The target is a sigma factor-like helix-turn-helix DNA-binding protein from Actinomycetes.

Target sequence: MEAHHDSNPLDRVHINDVLERLSTPHREVLTLRAWGLNEEEMAETLHLPVGTVRSRLHRARRCFQEAWYPSAA

Starting nanobody, numbered sequentially along the chain: QVQLVESGGGLVQAGGSLRLSCAASGIISSSYSMGWYRQAPGKERELVAGINLGTGLTYYADSVKGRFTISRDNAKNTVYLQMNSLKPEDTAVYYCAAVNVYRLGYGYWGQGTQVTVSS

Every structure and outcome described here was computed, and none was measured.

In round 1, the CDR3 swaps V101S and Y102L were predicted to weaken binding. Neither the starting nanobody nor the variant settled into a reliable position on the target, so no contacts could explain the difference. The starting design remained the parent sequence.

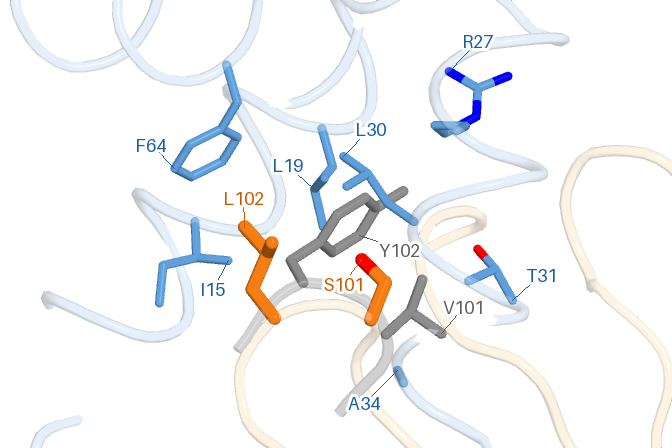
V101S and Y102L near target Ile15, Leu19, Leu30 and Phe64, with old side chains gray, new ones orange and target residues blue. Here and below, any dashes link polar atoms that lie close in one sampled model; the text goes by what most predictions agree on, which may be fewer bonds.

Round 2 made a single CDR1 swap, M34Y, which was predicted to stabilize the complex greatly. A well-defined pose emerged, with the backbone of the nanobody's Tyr34 hydrogen-bonded to target Trp35. Since that bond did not use the side chain, the tyrosine may have helped indirectly, by shaping the loop. This variant became the parent sequence.

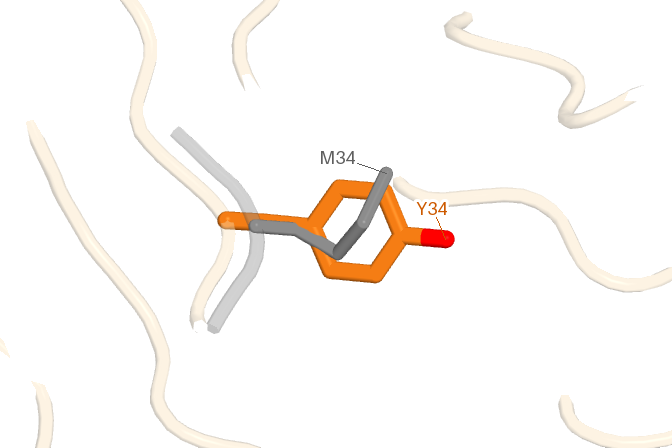
M34Y, with no target residue close enough to be drawn.

Round 3 combined S30V, S31Y and S33Y in CDR1 and ranked far lower. In the parent sequence, Ser30 had grazed target Leu19, Ser31 had grazed Ile15 and Leu19, and Ser33 had rested against target Trp35. The variant had no dependable pose. The larger side chains may have crowded these target residues, though no single swap could be blamed.

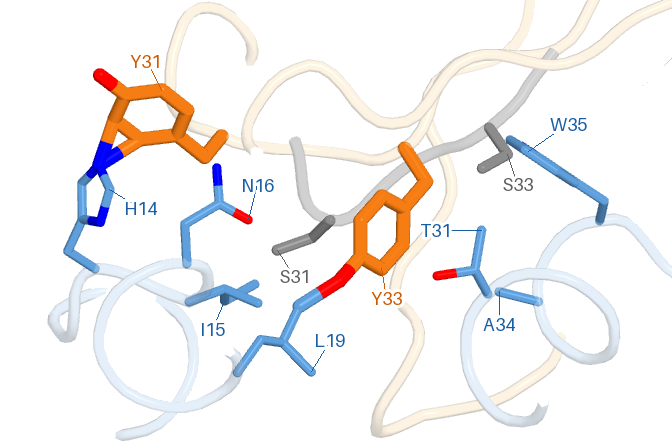
S31Y and S33Y with target Ile15, Asn16, Leu19 and Trp35.

N100Y, the CDR3 swap of round 4, was predicted to weaken binding sharply. Asn100 had lightly touched target Ala34. Tyrosine also reached target His4, His5 and Ile15, but only glancingly, while the nanobody's Tyr102 lost its packing against target Leu22. The ring seemed to trade a useful hydrophobic contact for marginal ones.

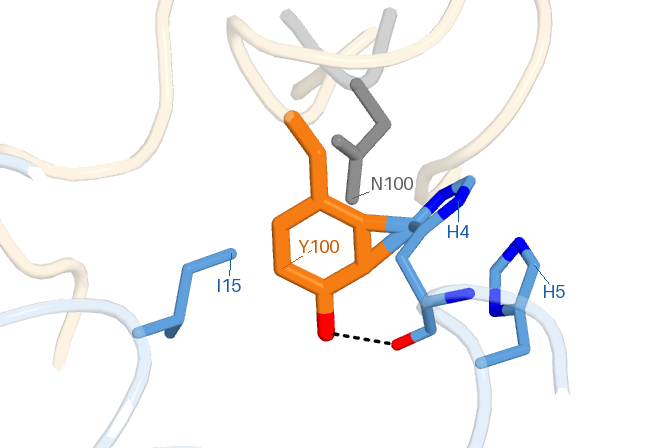
N100Y with target His4, His5 and Ile15.

In round 5, G50W and L57Y in CDR2, with V101R in CDR3, were predicted to destabilize the complex severely. In the parent sequence, Gly50 had skimmed target Trp35, Leu57 had lain against target Glu28, Thr31, Leu32 and Trp35, and Val101 against target Leu30 and Thr31. The variant docked differently. Its Trp50 met target Leu32, Leu37 and Thr45, its Tyr57 moved to target Thr45, Leu46 and His47, and its Arg101 formed a salt bridge with target Glu28. These new contacts apparently could not make up for the original fit around Trp35.

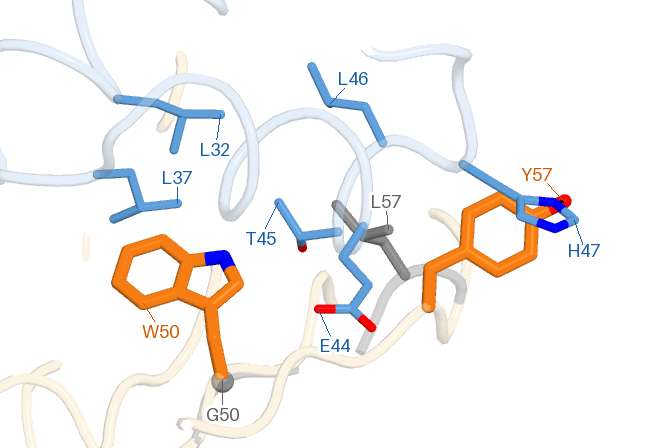
G50W and L57Y with target Leu32, Leu37, Thr45, Leu46 and His47, the old binder laid onto the new pose.

Round 6 paired N100L with L104R in CDR3, and the design ranked lower. Leu100 packed against target Ile15 and the nanobody's Val101 gained target Leu19, but Tyr102 came away from target Leu19 and Leu22. Where the nanobody's Leu104 had covered target Arg33 and Ala34, arginine kept only Arg33, bringing like charges together. Either repulsion or the disturbed Tyr102 could have been responsible.

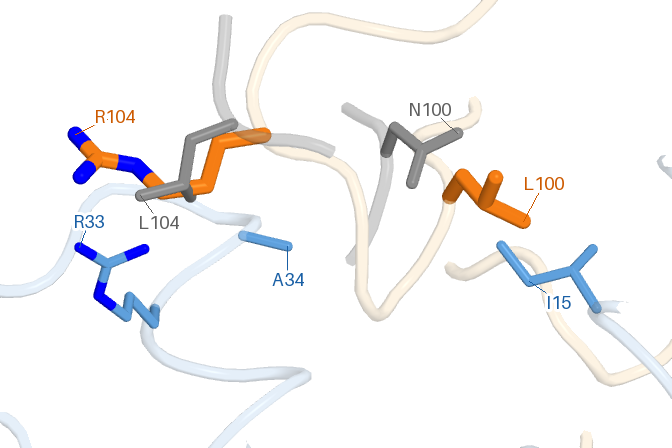
N100L and L104R with target Ile15, Arg33 and Ala34.

The CDR3 swaps Y102F and R103F of round 7 were predicted to strengthen binding. Phe102 kept the tyrosine's contacts with target Leu19, Leu22, Leu30 and Phe64 and added Ile15. Arg103 had found no lasting partner, whereas Phe103 lay against target Phe64 and Trp68. Nonpolar rings plausibly suited this hydrophobic patch better than a hydroxyl and a charge, which are costly to bury. Both swaps entered the parent sequence.

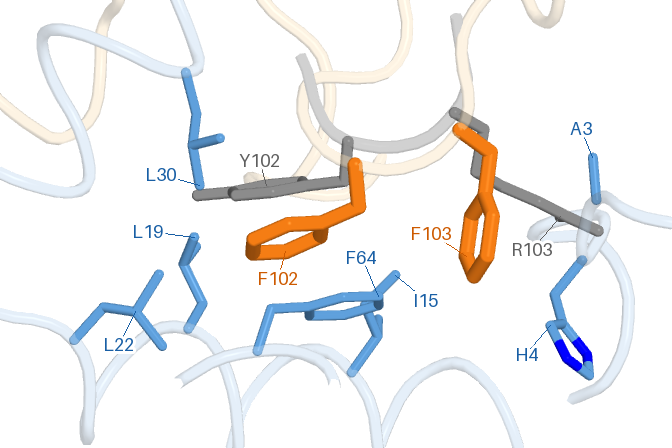
Y102F and R103F with target Ile15, Leu19, Leu22, Leu30 and Phe64.

Round 8 introduced G35L in CDR1 with V101F and F102W in CDR3, and ranked much lower. The parent sequence had Gly35 just touching target Trp35, Val101 against target Thr31, and Phe102 in the hydrophobic patch. With all of them enlarged, no reliable pose remained, which suggested too much bulk at one or more sites.

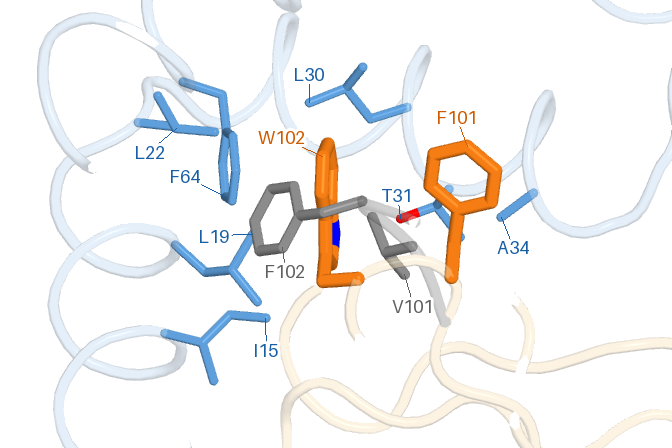
V101F and F102W with target Leu19, Leu22, Leu30, Thr31 and Phe64.

In round 9, G50A alone was predicted to weaken binding greatly. The nanobody's Gly50 had made only faint contact with target Trp35, yet adding a methyl group left the complex without a defined pose. Glycine probably mattered for the room it left the tryptophan, or for the backbone shape it allowed.

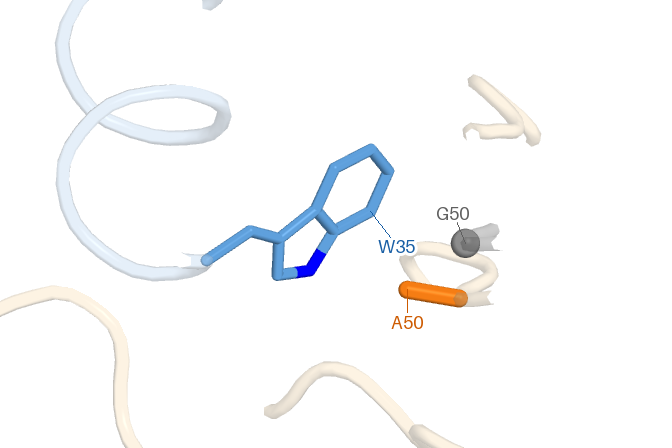
G50A with target Trp35.

Round 10 put G50L at the same CDR2 position and likewise ranked far lower. The light touch on target Trp35 again gave way to an uncertain pose. Together with the alanine result, and consistent with the tryptophan of round 5, this suggested that the site had no room for a side chain.

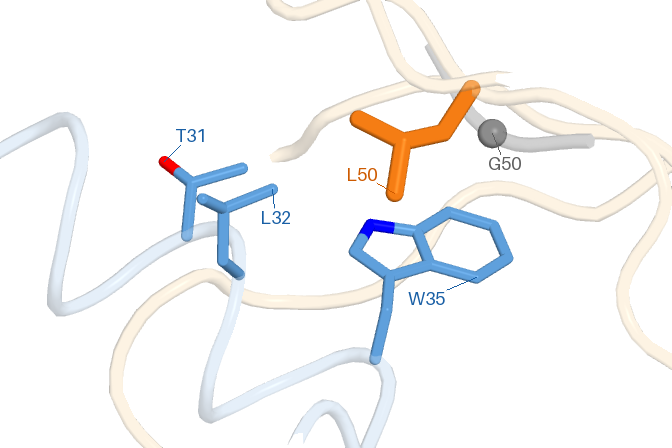
G50L with target Thr31, Leu32 and Trp35.

Y32K and S33F, made in CDR1 in round 11, were predicted to destabilize the complex markedly. Tyr32 had held no persistent contact, but Ser33 had both packed against target Trp35 and hydrogen-bonded to it. The variant could not be placed reliably. Phenylalanine lacks serine's hydroxyl, and as in round 3 a ring at position 33 may have been too large, although neither round tested that swap alone.

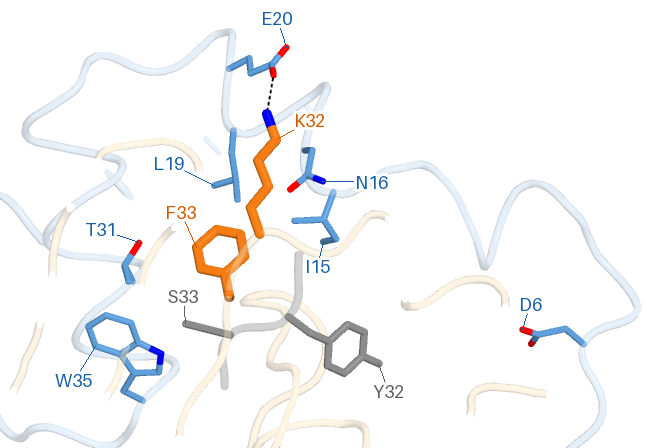
Y32K and S33F with target Ile15, Asn16, Leu19, Thr31 and Trp35.

Round 12 brought S30P and S31D into CDR1 and L104I into CDR3, and the design ranked higher. Ser30's hydrogen bond to target Asn16 was replaced by proline packing against target Ile15 and Leu19. Asp31 stayed on target Ile15, and Ile104 on target Arg33 and Ala34. Proline may have extended the hydrophobic contact and stiffened the loop, but its share of the gain was not isolated. All three swaps joined the parent sequence.

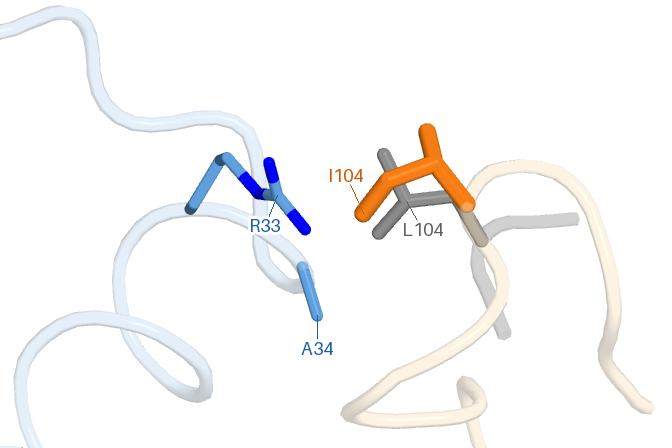
L104I with target Arg33 and Ala34.

In round 13, D31E in CDR1, Y59V in CDR2 and F102P in CDR3 were predicted to weaken binding substantially. The pose shifted. Pro102 sat against target Arg33 and Ala34, away from the patch that phenylalanine had filled, and the nanobody's Val101 and Phe103 only partly took its place. Val59 kept target Trp35 but lost the tyrosine's contact with Leu37. Glu31 left target Ile15 and formed a salt bridge with target Arg27, at the price of approaching the like-charged Glu20. Losing the aromatic anchor was a likely contributor.

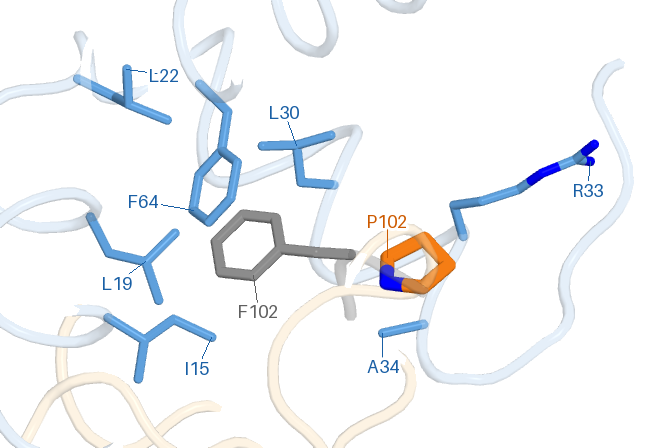
F102P with target Leu19, Leu22, Leu30, Arg33, Ala34 and Phe64.

Round 14, with T55D and L57M in CDR2 and I104W in CDR3, ranked lower. Asp55 lost threonine's contact with target Arg27, despite their opposite charges. Met57 missed target Leu32, and the nanobody's Asn52 lost its hydrogen bond to target Thr31. Trp104 reached further, to the target's Leu57 and Arg61, and new hydrogen bonds formed to target Ala3 and His5. These peripheral gains seemed not to offset the looser CDR2.

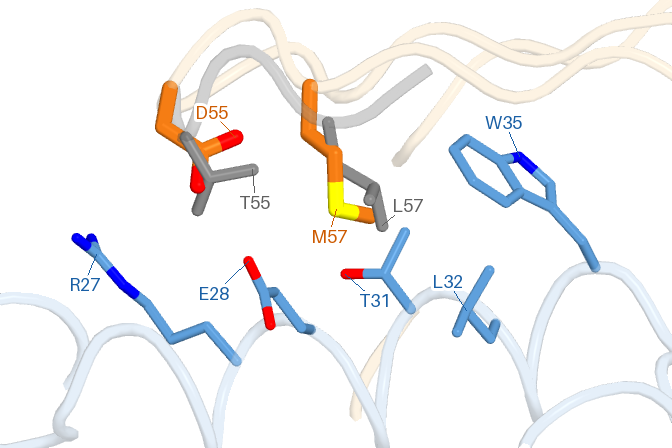
T55D and L57M with target Arg27, Glu28, Thr31, Leu32 and Trp35.

The swaps of round 15, I27V and G35R in CDR1 with Y108S in CDR3, were predicted to destabilize the complex greatly. No trustworthy pose was found. Ile27 and Tyr108 had lacked consistent target contacts, while Gly35 had bordered target Trp35. Crowding there would also fit round 8, though effects on the nanobody's own fold could not be excluded.

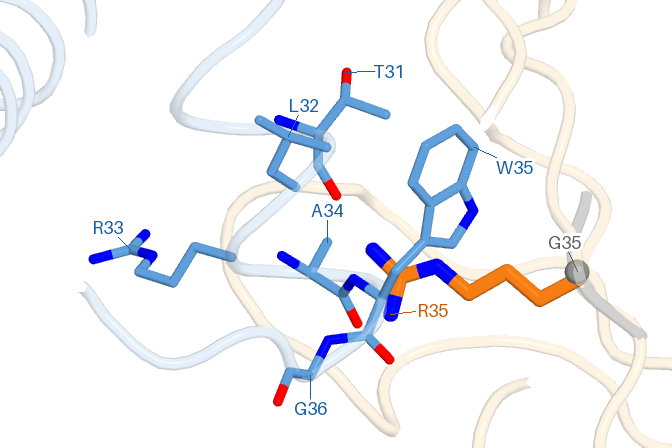
G35R with target Arg33, Ala34, Trp35 and Gly36, the variant laid onto the earlier design's pose.

Round 16 combined D31T in CDR1 with F102Y and F103R in CDR3, and was predicted to weaken binding. Thr31 kept aspartate's contact with target Ile15, but Tyr102 no longer reached that residue. Arg103 gave up target Phe64 and Trp68 and merely brushed Asp6. This reversal of round 7 supported the value of the phenylalanine pair without separating its members.

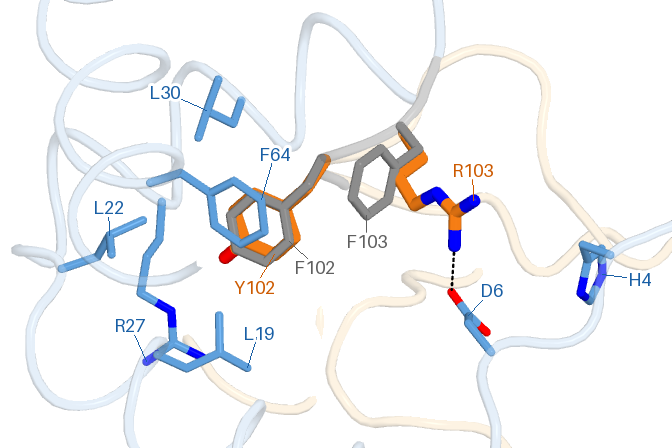
F102Y and F103R with target Asp6, Leu19, Leu22, Leu30 and Phe64.

In round 17, the lone CDR3 swap Y106N ranked far lower. Tyr106 had only skimmed target Ala3 and His5, and asparagine made no lasting contact. The larger losses lay nearby: the nanobody's Phe103 left target Phe64 and Trp68, and its Ile104 left target Ala34. The tyrosine therefore probably braced the loop that presented these residues.

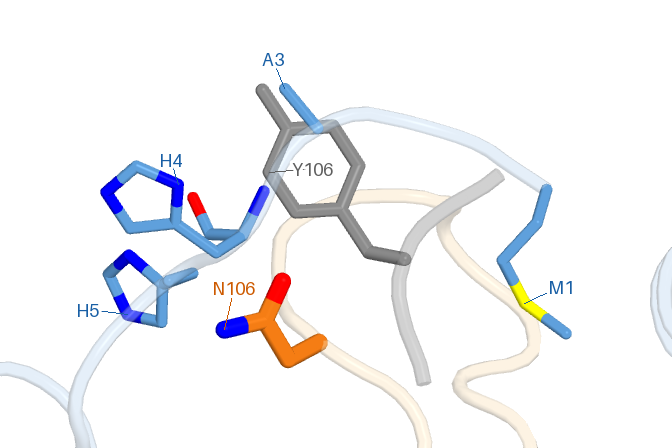
Y106N with target Met1, Ala3, His4 and His5.

T55I in CDR2 and G107S in CDR3, tried in round 18, left predicted binding about the same. Ile55 kept threonine's contact with target Arg27 and added Thr24 and Glu28. Position 107 stayed clear of the target, while the nanobody's Ile104 lost target Ala34. The gain and loss may have cancelled, and the parent sequence was retained.

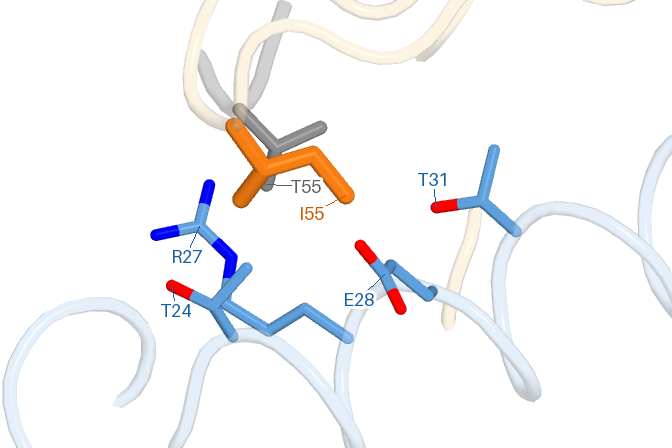
T55I with target Thr24, Arg27, Glu28 and Thr31.

The best design was thus that of round 12, carrying S30P, S31D, M34Y, Y102F, R103F and L104I. It ranked far higher than the starting nanobody and had a confidently predicted interface.

Final sequence: QVQLVESGGGLVQAGGSLRLSCAASGIISPDYSYGWYRQAPGKERELVAGINLGTGLTYYADSVKGRFTISRDNAKNTVYLQMNSLKPEDTAVYYCAAVNVFFIGYGYWGQGTQVTVSS

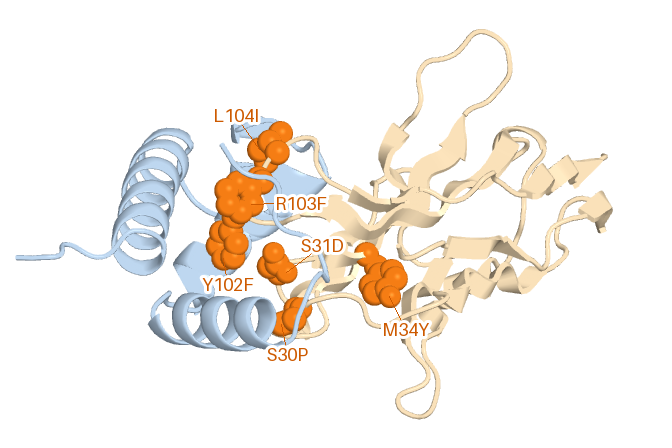
The whole final complex, with the target pale blue, the binder pale orange and side chains that differ from the start as orange spheres.

Overall, the predictions favored a binder that covered the target's hydrophobic helical surface and made room for its Trp35. On that surface, the nanobody's Phe102 lay among target Ile15, Leu19, Leu22, Leu30 and Phe64, and its Phe103 against target Phe64 and Trp68. Compact nonpolar side chains flanked them: Pro30 on target Ile15 and Leu19, Val101 on target Leu30 and Thr31, and Ile104 on target Arg33 and Ala34.

Around target Trp35, the predictions favored glycine at nanobody position 50 and, less certainly, small residues at 33 and 35. The nanobody's Leu47, Leu57 and Tyr59 packed against the tryptophan, its Tyr34 and Tyr37 supplied hydrogen bonds, and its Asn52 bonded to nearby target Thr31. Tyrosines at 34 and 106 appeared valuable mainly as loop supports.

The predictions disfavored any side chain tried at position 50, a bulky ring at 100 and asparagine at 106. Combined swaps also argued against bulk at 33 or 35, polar groups or proline in place of the phenylalanine pair, and a positive charge beside target Arg33. Extra contacts were not favored when they came at the expense of the central packing.